Scientist: The target is a nitroreductase from Actinomycetes, possibly just one domain of it. Its sequence is: MNPLRATAVKIGSISWMPNYLPQIVKCDSALQKVTGGRLSLLDIATLPNVTIRVPGRSSGVMRTTRLLAVPDGDDWLIAGSYFGGPKMPQWVFNVRAADSVEISRHQRTWTAVPTELDGDDRADAWQKLRTVWPNFDLYEQRTDRRIPVFRLRPS

The starting design, a 63-residue minibinder, is: EEYSKEDLKAIFKAAKFILKELKKKANENPDGKDGKEFIKIFKEFFKILFKDNDEEFLEYFLS

A model of the two together, with the target as the first chain:
């Protein structure tokens, strides 16, 4: 593992890290804005990532989230771990309610159908996710909630 | 080759901002070892990131 990703894994393993998420997200949003969307903190950490856009479940207002995402053929794998925090990320509820999501990466935008994975499909996806970000195993140990895993398939 | 000069400036500003916020939070809890360890690891990350680019950025960040 390259030293930038390895150090990011150390940072992401710290149990009080979720308490700083608002500040980290604000910093990341500013970096994305200044660079025209070319860079996020995930890119600096050498982590594969996408931006998803999905209507808010209750409001219908478009919500934009930059997420660690692992490619699997033409598909993308994402997980709602929130660094092992007890609270479910809001984007999970929005994706569950949506027929499709919009994905952006490297100035390209396309539509995908999300599938929440279970059983063997989830286990296979989890293995690919943890290979990129080993802290997923740690987060699973820290929380009683099952971390949701989605496959985003281009439509 | 990795980052343009503009992108390096943006990355450096982001690094300064997050480090400032972390130091502020750690000072609110001076007996908290977790905050100090977090700051140390963040400094290590940015030391790795900047070591092959601009010594001026590295010196400022580590001071």
């Amino acid at each position: 593992m390259n030293p930038l990703r390895a150090t990011a894994v150390k940072i992401g393993s710290i149990s009080w890290m979720p308490n700083y998420l608002p500040q980290i997200v604000k910093c990341d949003s500013a970096l994305q804005k200044v660079t025209g969307g070319r860079l996020s903190l995930l890119d600096i950490a050498t982590l594969p990532n996408v931006t998803i856009r999905v209507p808010g479940r209750s409001s219908g207002v478009m919500r934009t989230t930059r997420l660690l995402a692992v490619p699997d053929g033409d598909d993308w794998l994402i997980a709602g771990s929130y660094f092992g925090g007890p609270k479910m990320p809001q984007w999970v509820f929005n994706v569950r309610a949506a027929d499709s999501v919009e994905i952006s990466r490297h100035q390209r935008t396309w539509t995908a159908v999300p599938t929440e994975l279970d059983g063997d499909d989830r286990a296979d996806a989890w293995q690919k996710l943890r290979t990129v970000w080993p802290n997923f195993d740690l987060y699973e140990q820290r929380t009683d909630r099952r971390i949701p895993v989605f496959r985003l398939r281009p439509s | 080759e990795e980052y343009s000069k503009e992108d390096l400036k943006a990355i450096f500003k982001a690094a300064k901002f997050i480090l400032k916020e972390l130091k502020k939070k750690a000072n609110e809890n001076p007996d908290g070892k977790d905050g100090k360890e977090f700051i140390k690891i963040f400094k290590e990350f940015f030391k790795i990131l900047f070591k092959d680019n601009d010594e001026e950025f590295l010196e400022y960040f580590l001071s």

What is the site like?

Colleague: It is mostly helical and hydrophobic, running from the target's P3 and L4 through I11, W16, Y20 and C27 to R38, L39 and I44. Two binder helices lie against it. All structures and binding effects here come from computation, not measurement.

Scientist: The binder's L22 touches target Y20, F45 rests on L4, T7, I44 and A45, and I48 meets P3 and L4. What is your verdict on L22R+F45Q+I48T?

Colleague: Very unfavourable; predicted binding falls sharply, and no reliable pose emerges. Making three hydrophobic contacts polar probably costs too much packing, though no single substitution can be blamed.

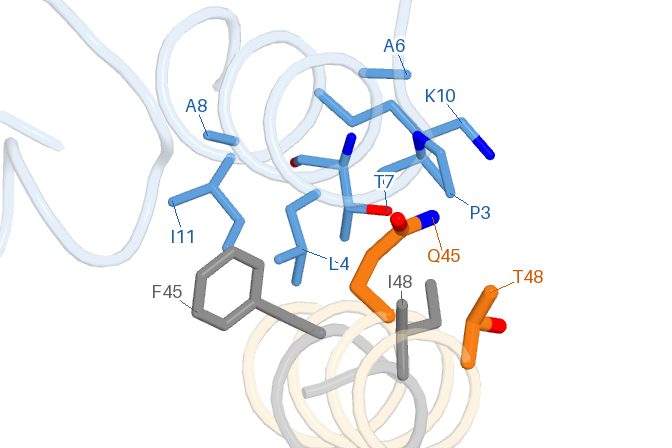
F45Q and I48T, overlaid on the baseline pose near target P3, L4, T7 and I11, with old side chains gray, new ones orange and target residues blue. The close-ups each come from a single predicted structure, whose polar contacts are dashed; the discussion ignores those that don't recur across predictions.

Scientist: Binder I18 sits against target Q23, I24 and C27. What is I18V likely to do to binding?

Colleague: Likely diminish it. The placement becomes uncertain; valine, one carbon smaller, may not reach across that patch.

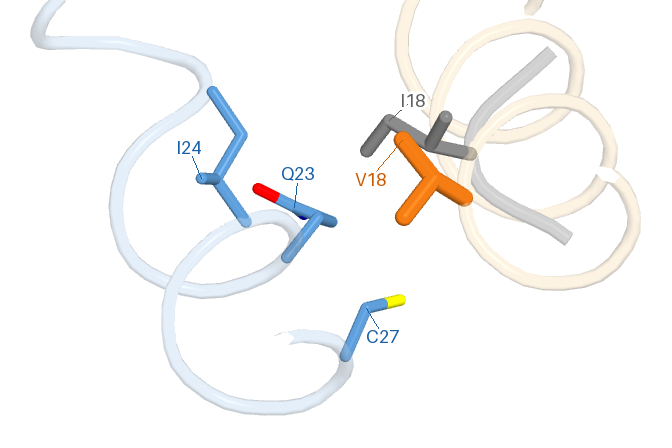
I18V beside target Q23, I24 and C27.

Scientist: Binder Y3, K25 and F42 contact target L39, Y20 and I11, respectively. Does Y3M+K25Q+F42N attach better?

Colleague: No, it is predicted to attach far less well, with no dependable pose. Losing the aromatic ring against I11 is a plausible cause, but the three effects cannot be separated.

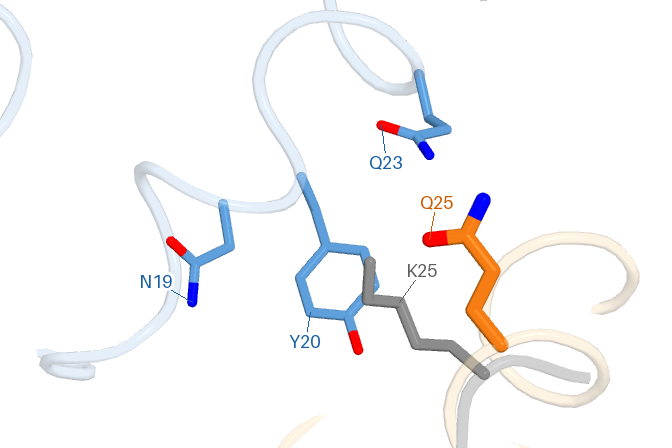
K25Q with target N19, Y20 and Q23.

Scientist: Besides those Y3 and K25 contacts, binder E21 grazes target Q23. What would you expect from Y3R+E21N+K25W?

Colleague: Expect much weaker binding. The model cannot place this candidate convincingly. A charge beside L39 or a bulky ring beside Y20 could be responsible.

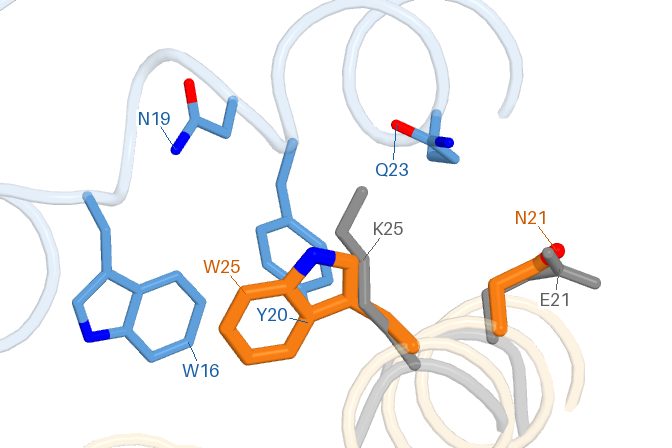
K25W and E21N, overlaid on the baseline pose near target W16, N19, Y20 and Q23.

Scientist: Back to binder I48, on target P3 and L4. Could I48Y give a tighter hold?

Colleague: No, the predicted hold is looser and the pose unsettled. Tyrosine may be too bulky there.

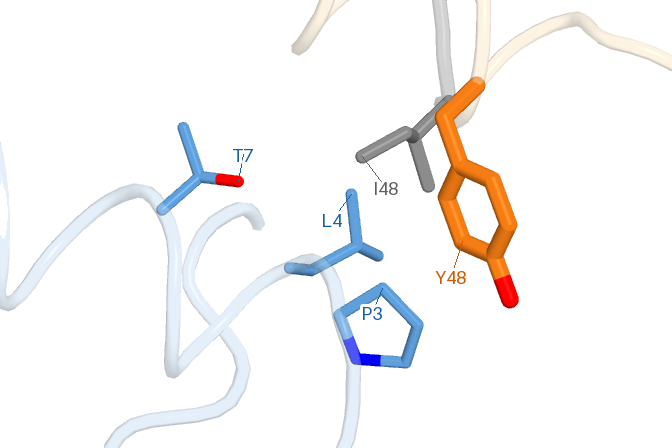
I48Y near target P3, L4 and T7.

Scientist: Binder D34 lies against target W16. How do you rate D34W?

Colleague: Unfavourable; computed binding goes down. With no trustworthy pose, I can only suggest that such a large side chain fits poorly beside W16.

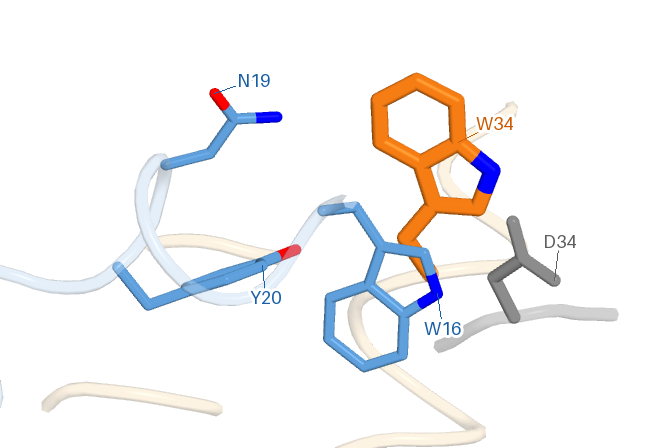
D34W near target W16, N19 and Y20.

Scientist: And what might D34H do at that same W16 contact?

Colleague: Likely enhance binding greatly, and it becomes the baseline. H34 keeps the contact, and binder E37 now meets W16 too. A compact, polar ring probably suits the target's indole better than a carboxylate or a second tryptophan.

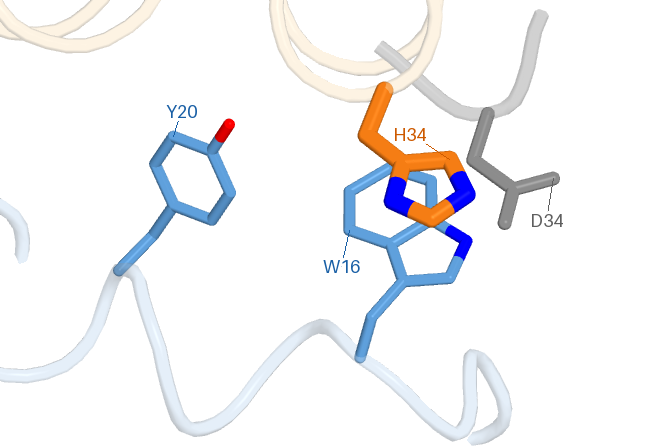
D34H beside target W16 and Y20.

Scientist: In this baseline, binder K25 touches target N19 and Y20 and hydrogen-bonds to the N19 backbone. Does K25R attach better?

Colleague: No, about as before in the prediction, so lysine stays. Arginine retains the backbone bond and Y20 contact and adds a hydrogen bond to target Q23. Binder L22 also reaches Q23, and F46 reaches I44, yet these extra contacts bring no clear gain.

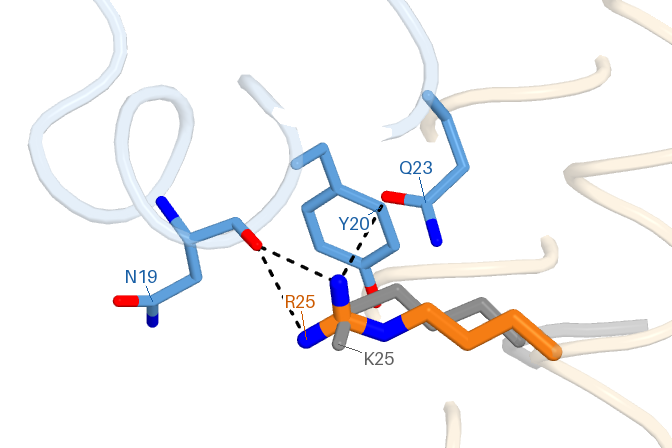
K25R with target N19, Y20 and Q23.

Scientist: What should I expect from I48V, again at target P3 and L4?

Colleague: Expect weaker binding. Valine still touches both, while binder K25 loses its packing against N19. Since tyrosine also does worse, the position seems to prefer isoleucine's intermediate size.

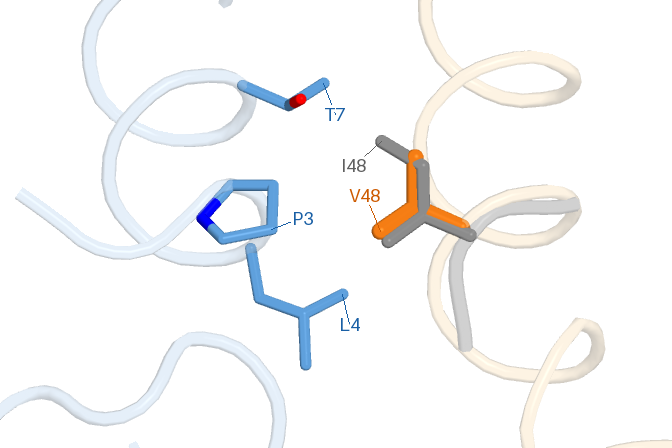
I48V near target P3, L4 and T7.

Scientist: Binder L49 currently contacts target L4. Could L49R tighten the hold?

Colleague: No, the modelled hold is much looser. R49 touches L4 and I44, and binder F50 gains I44, but packing disappears between binder I18 and Q23, K25 and N19, and F42 and I11. A charge on this hydrophobic patch may unsettle the whole interface.

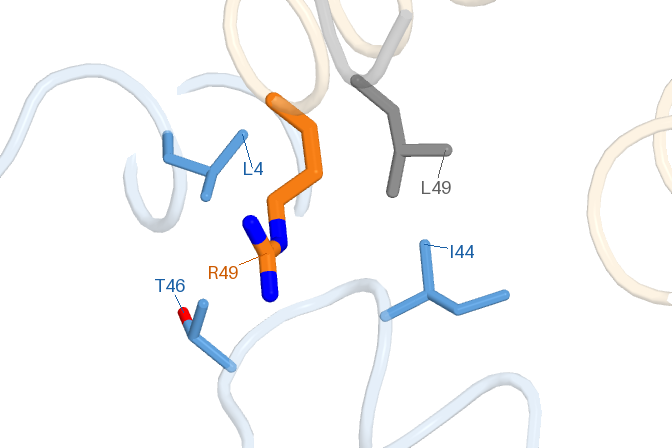
L49R near target L4, I44 and T46.

Scientist: N29, in a binder loop, has no steady target contact. What is the verdict on N29D?

Colleague: Favourable; predicted binding goes up, and this is the new baseline. D29 hydrogen-bonds to target Y20. A carboxylate is a good acceptor for a tyrosine hydroxyl, which probably outweighs the packing lost between binder I18 and Q23, and K25 and N19.

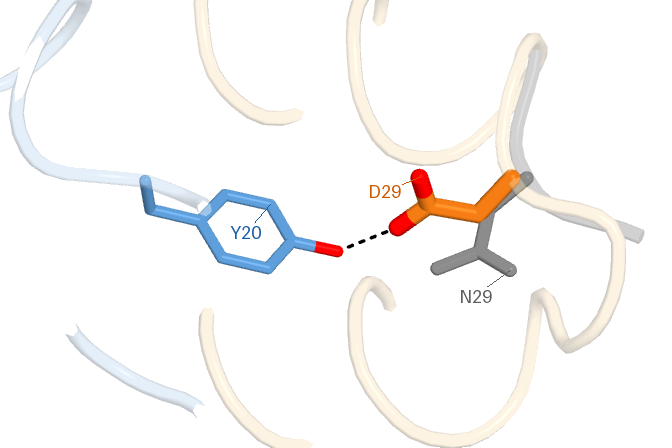
N29D beside target Y20.

Scientist: Binder E1 brushes target T46, I18 touches I24 and C27, and F38 spans I11, I14, W16, M17, Y20 and I24. What is E1M+I18L+F38M likely to do?

Colleague: Likely enhance binding, so all three enter the baseline. M1 has no lasting contact, L18 adds Q23 to I24 and C27, and M38 keeps only W16, M17 and Y20. Leucine's shape or methionine's flexibility may improve the fit, but neither can be credited alone.

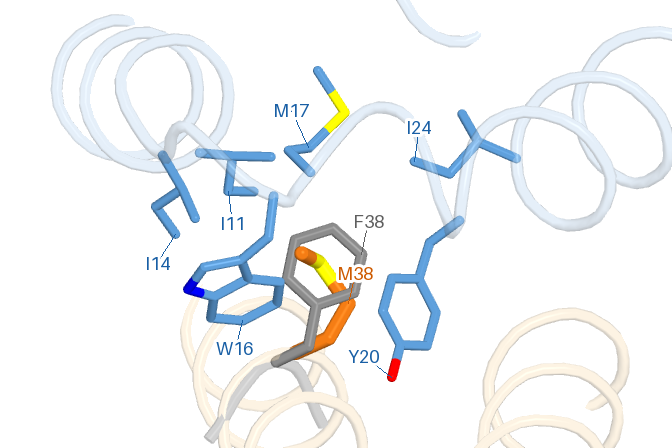
F38M among target I11, I14, W16, M17, Y20 and I24.

Scientist: With binder L18 now on target Q23, I24 and C27, does L18V attach better?

Colleague: No, it is computed to attach less well. Valine reaches only C27. Together with I18V, this suggests the position needs a longer hydrophobic side chain.

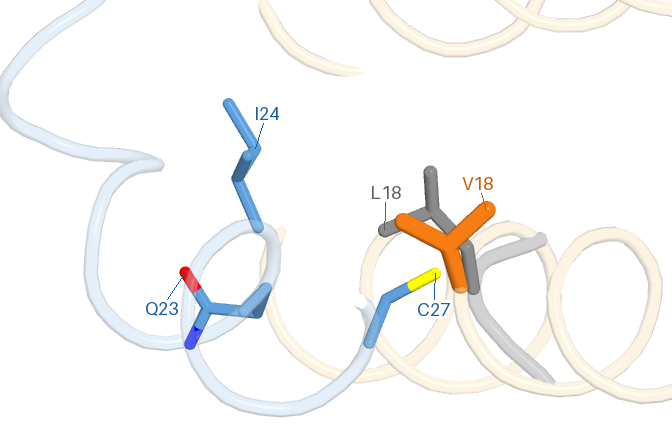
L18V beside target Q23, I24 and C27.

Scientist: Binder Y3 touches target L39, I41 touches I11, and E44 has no regular partner. What do you expect of Y3F+I41L+E44I?

Colleague: Expect roughly unchanged binding; the baseline stands. F3 and L41 keep the same partners, the binder's new I44 only skims target T7, and binder L49 picks up L4. The conservative swaps seem to preserve the packing, while the added isoleucine finds little to cover.

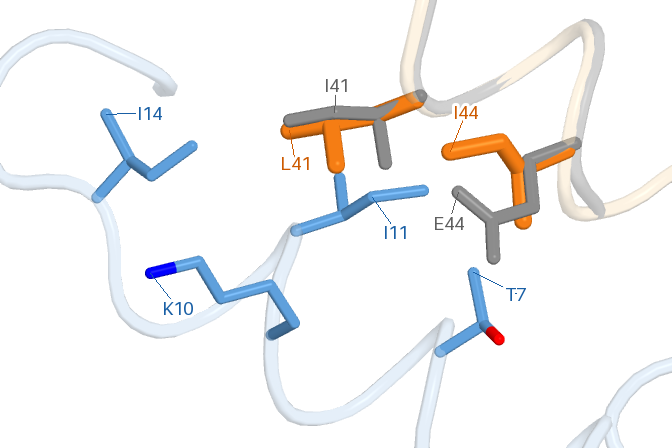
I41L and E44I near target T7, K10, I11 and I14.

Scientist: Binder K9 and D31 make no steady contacts, and L49 now rests on target I44. Could K9E+D31N+L49Y give a tighter hold?

Colleague: No, the predicted hold stays similar, and the baseline is kept. E9 and N31 remain unengaged, while Y49 covers target L4 and I44. This patch appears to tolerate an uncharged ring better than arginine.

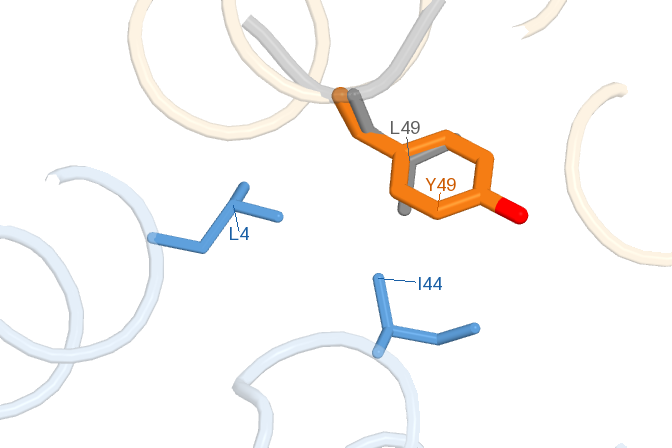
L49Y beside target L4 and I44.

Scientist: Binder D7 forms a salt bridge with target R38 and touches L39. E21 forms one with K26 and touches Q23. H34 now hydrogen-bonds to W16 and lies against both W16 and Y20. How do you judge D7Q+E21T+H34A?

Colleague: Very unfavourable; modelled binding drops steeply. Q7, T21 and A34 retain only packing on L39, Q23 and W16, respectively. Binder I41 gains K10 and L49 gains L4, while L18 loses Q23. Removing both salt bridges and the histidine's hydrogen bond probably explains the fall, though their shares are unknown.

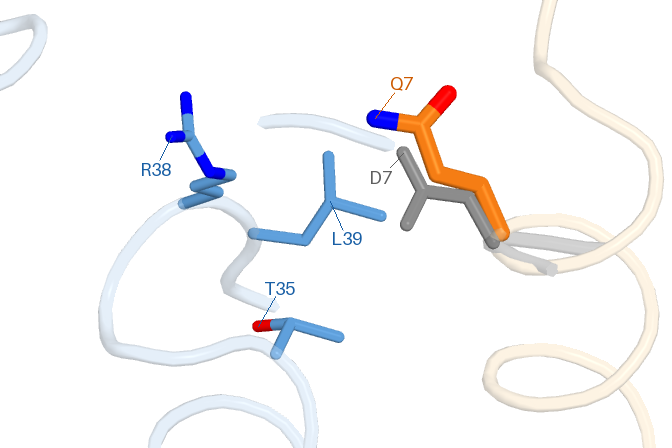
D7Q near target T35, R38 and L39.

Scientist: Which design comes out best overall?

Colleague: The one carrying E1M+I18L+N29D+D34H+F38M. It has a confidently modelled interface and is predicted to bind far better than the start. Its sequence is: MEYSKEDLKAIFKAAKFLLKELKKKANEDPDGKHGKEMIKIFKEFFKILFKDNDEEFLEYFLS

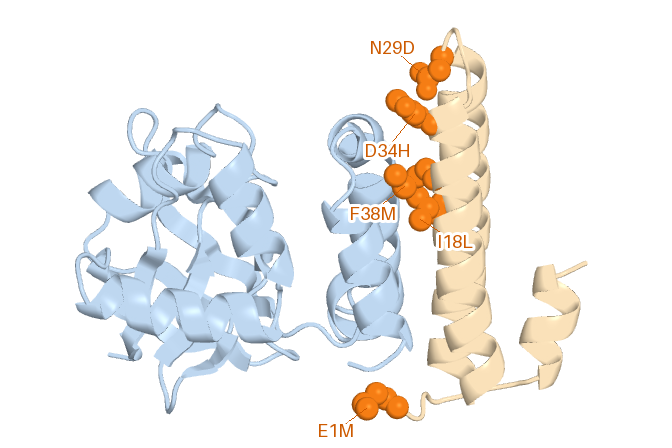
The final complex, with the target pale blue, the binder pale orange and side chains that differ from the start as orange spheres.

Scientist: So what does this target want from a binder?

Colleague: The predictions favour a hydrophobic face with well-placed polar partners. That face includes binder Y3 and I11 on target L39, leucine at 18 on Q23, I24 and C27, M38 on W16, M17 and Y20, and I41 and F42 on I11. F45, I48 and an uncharged residue at 49 cover the target's P3, L4 and I44 region.

Among polar contacts, they favour histidine at binder position 34 against W16 and aspartate at 29 for Y20, with lysine or arginine at 25. The acids at 7 and 21, facing R38 and K26, look worth keeping, though the evidence comes only from combined substitutions.

Avoid valine at 18 or 48, tyrosine at 48, tryptophan at 34, arginine at 49, and making several hydrophobic contacts polar at once.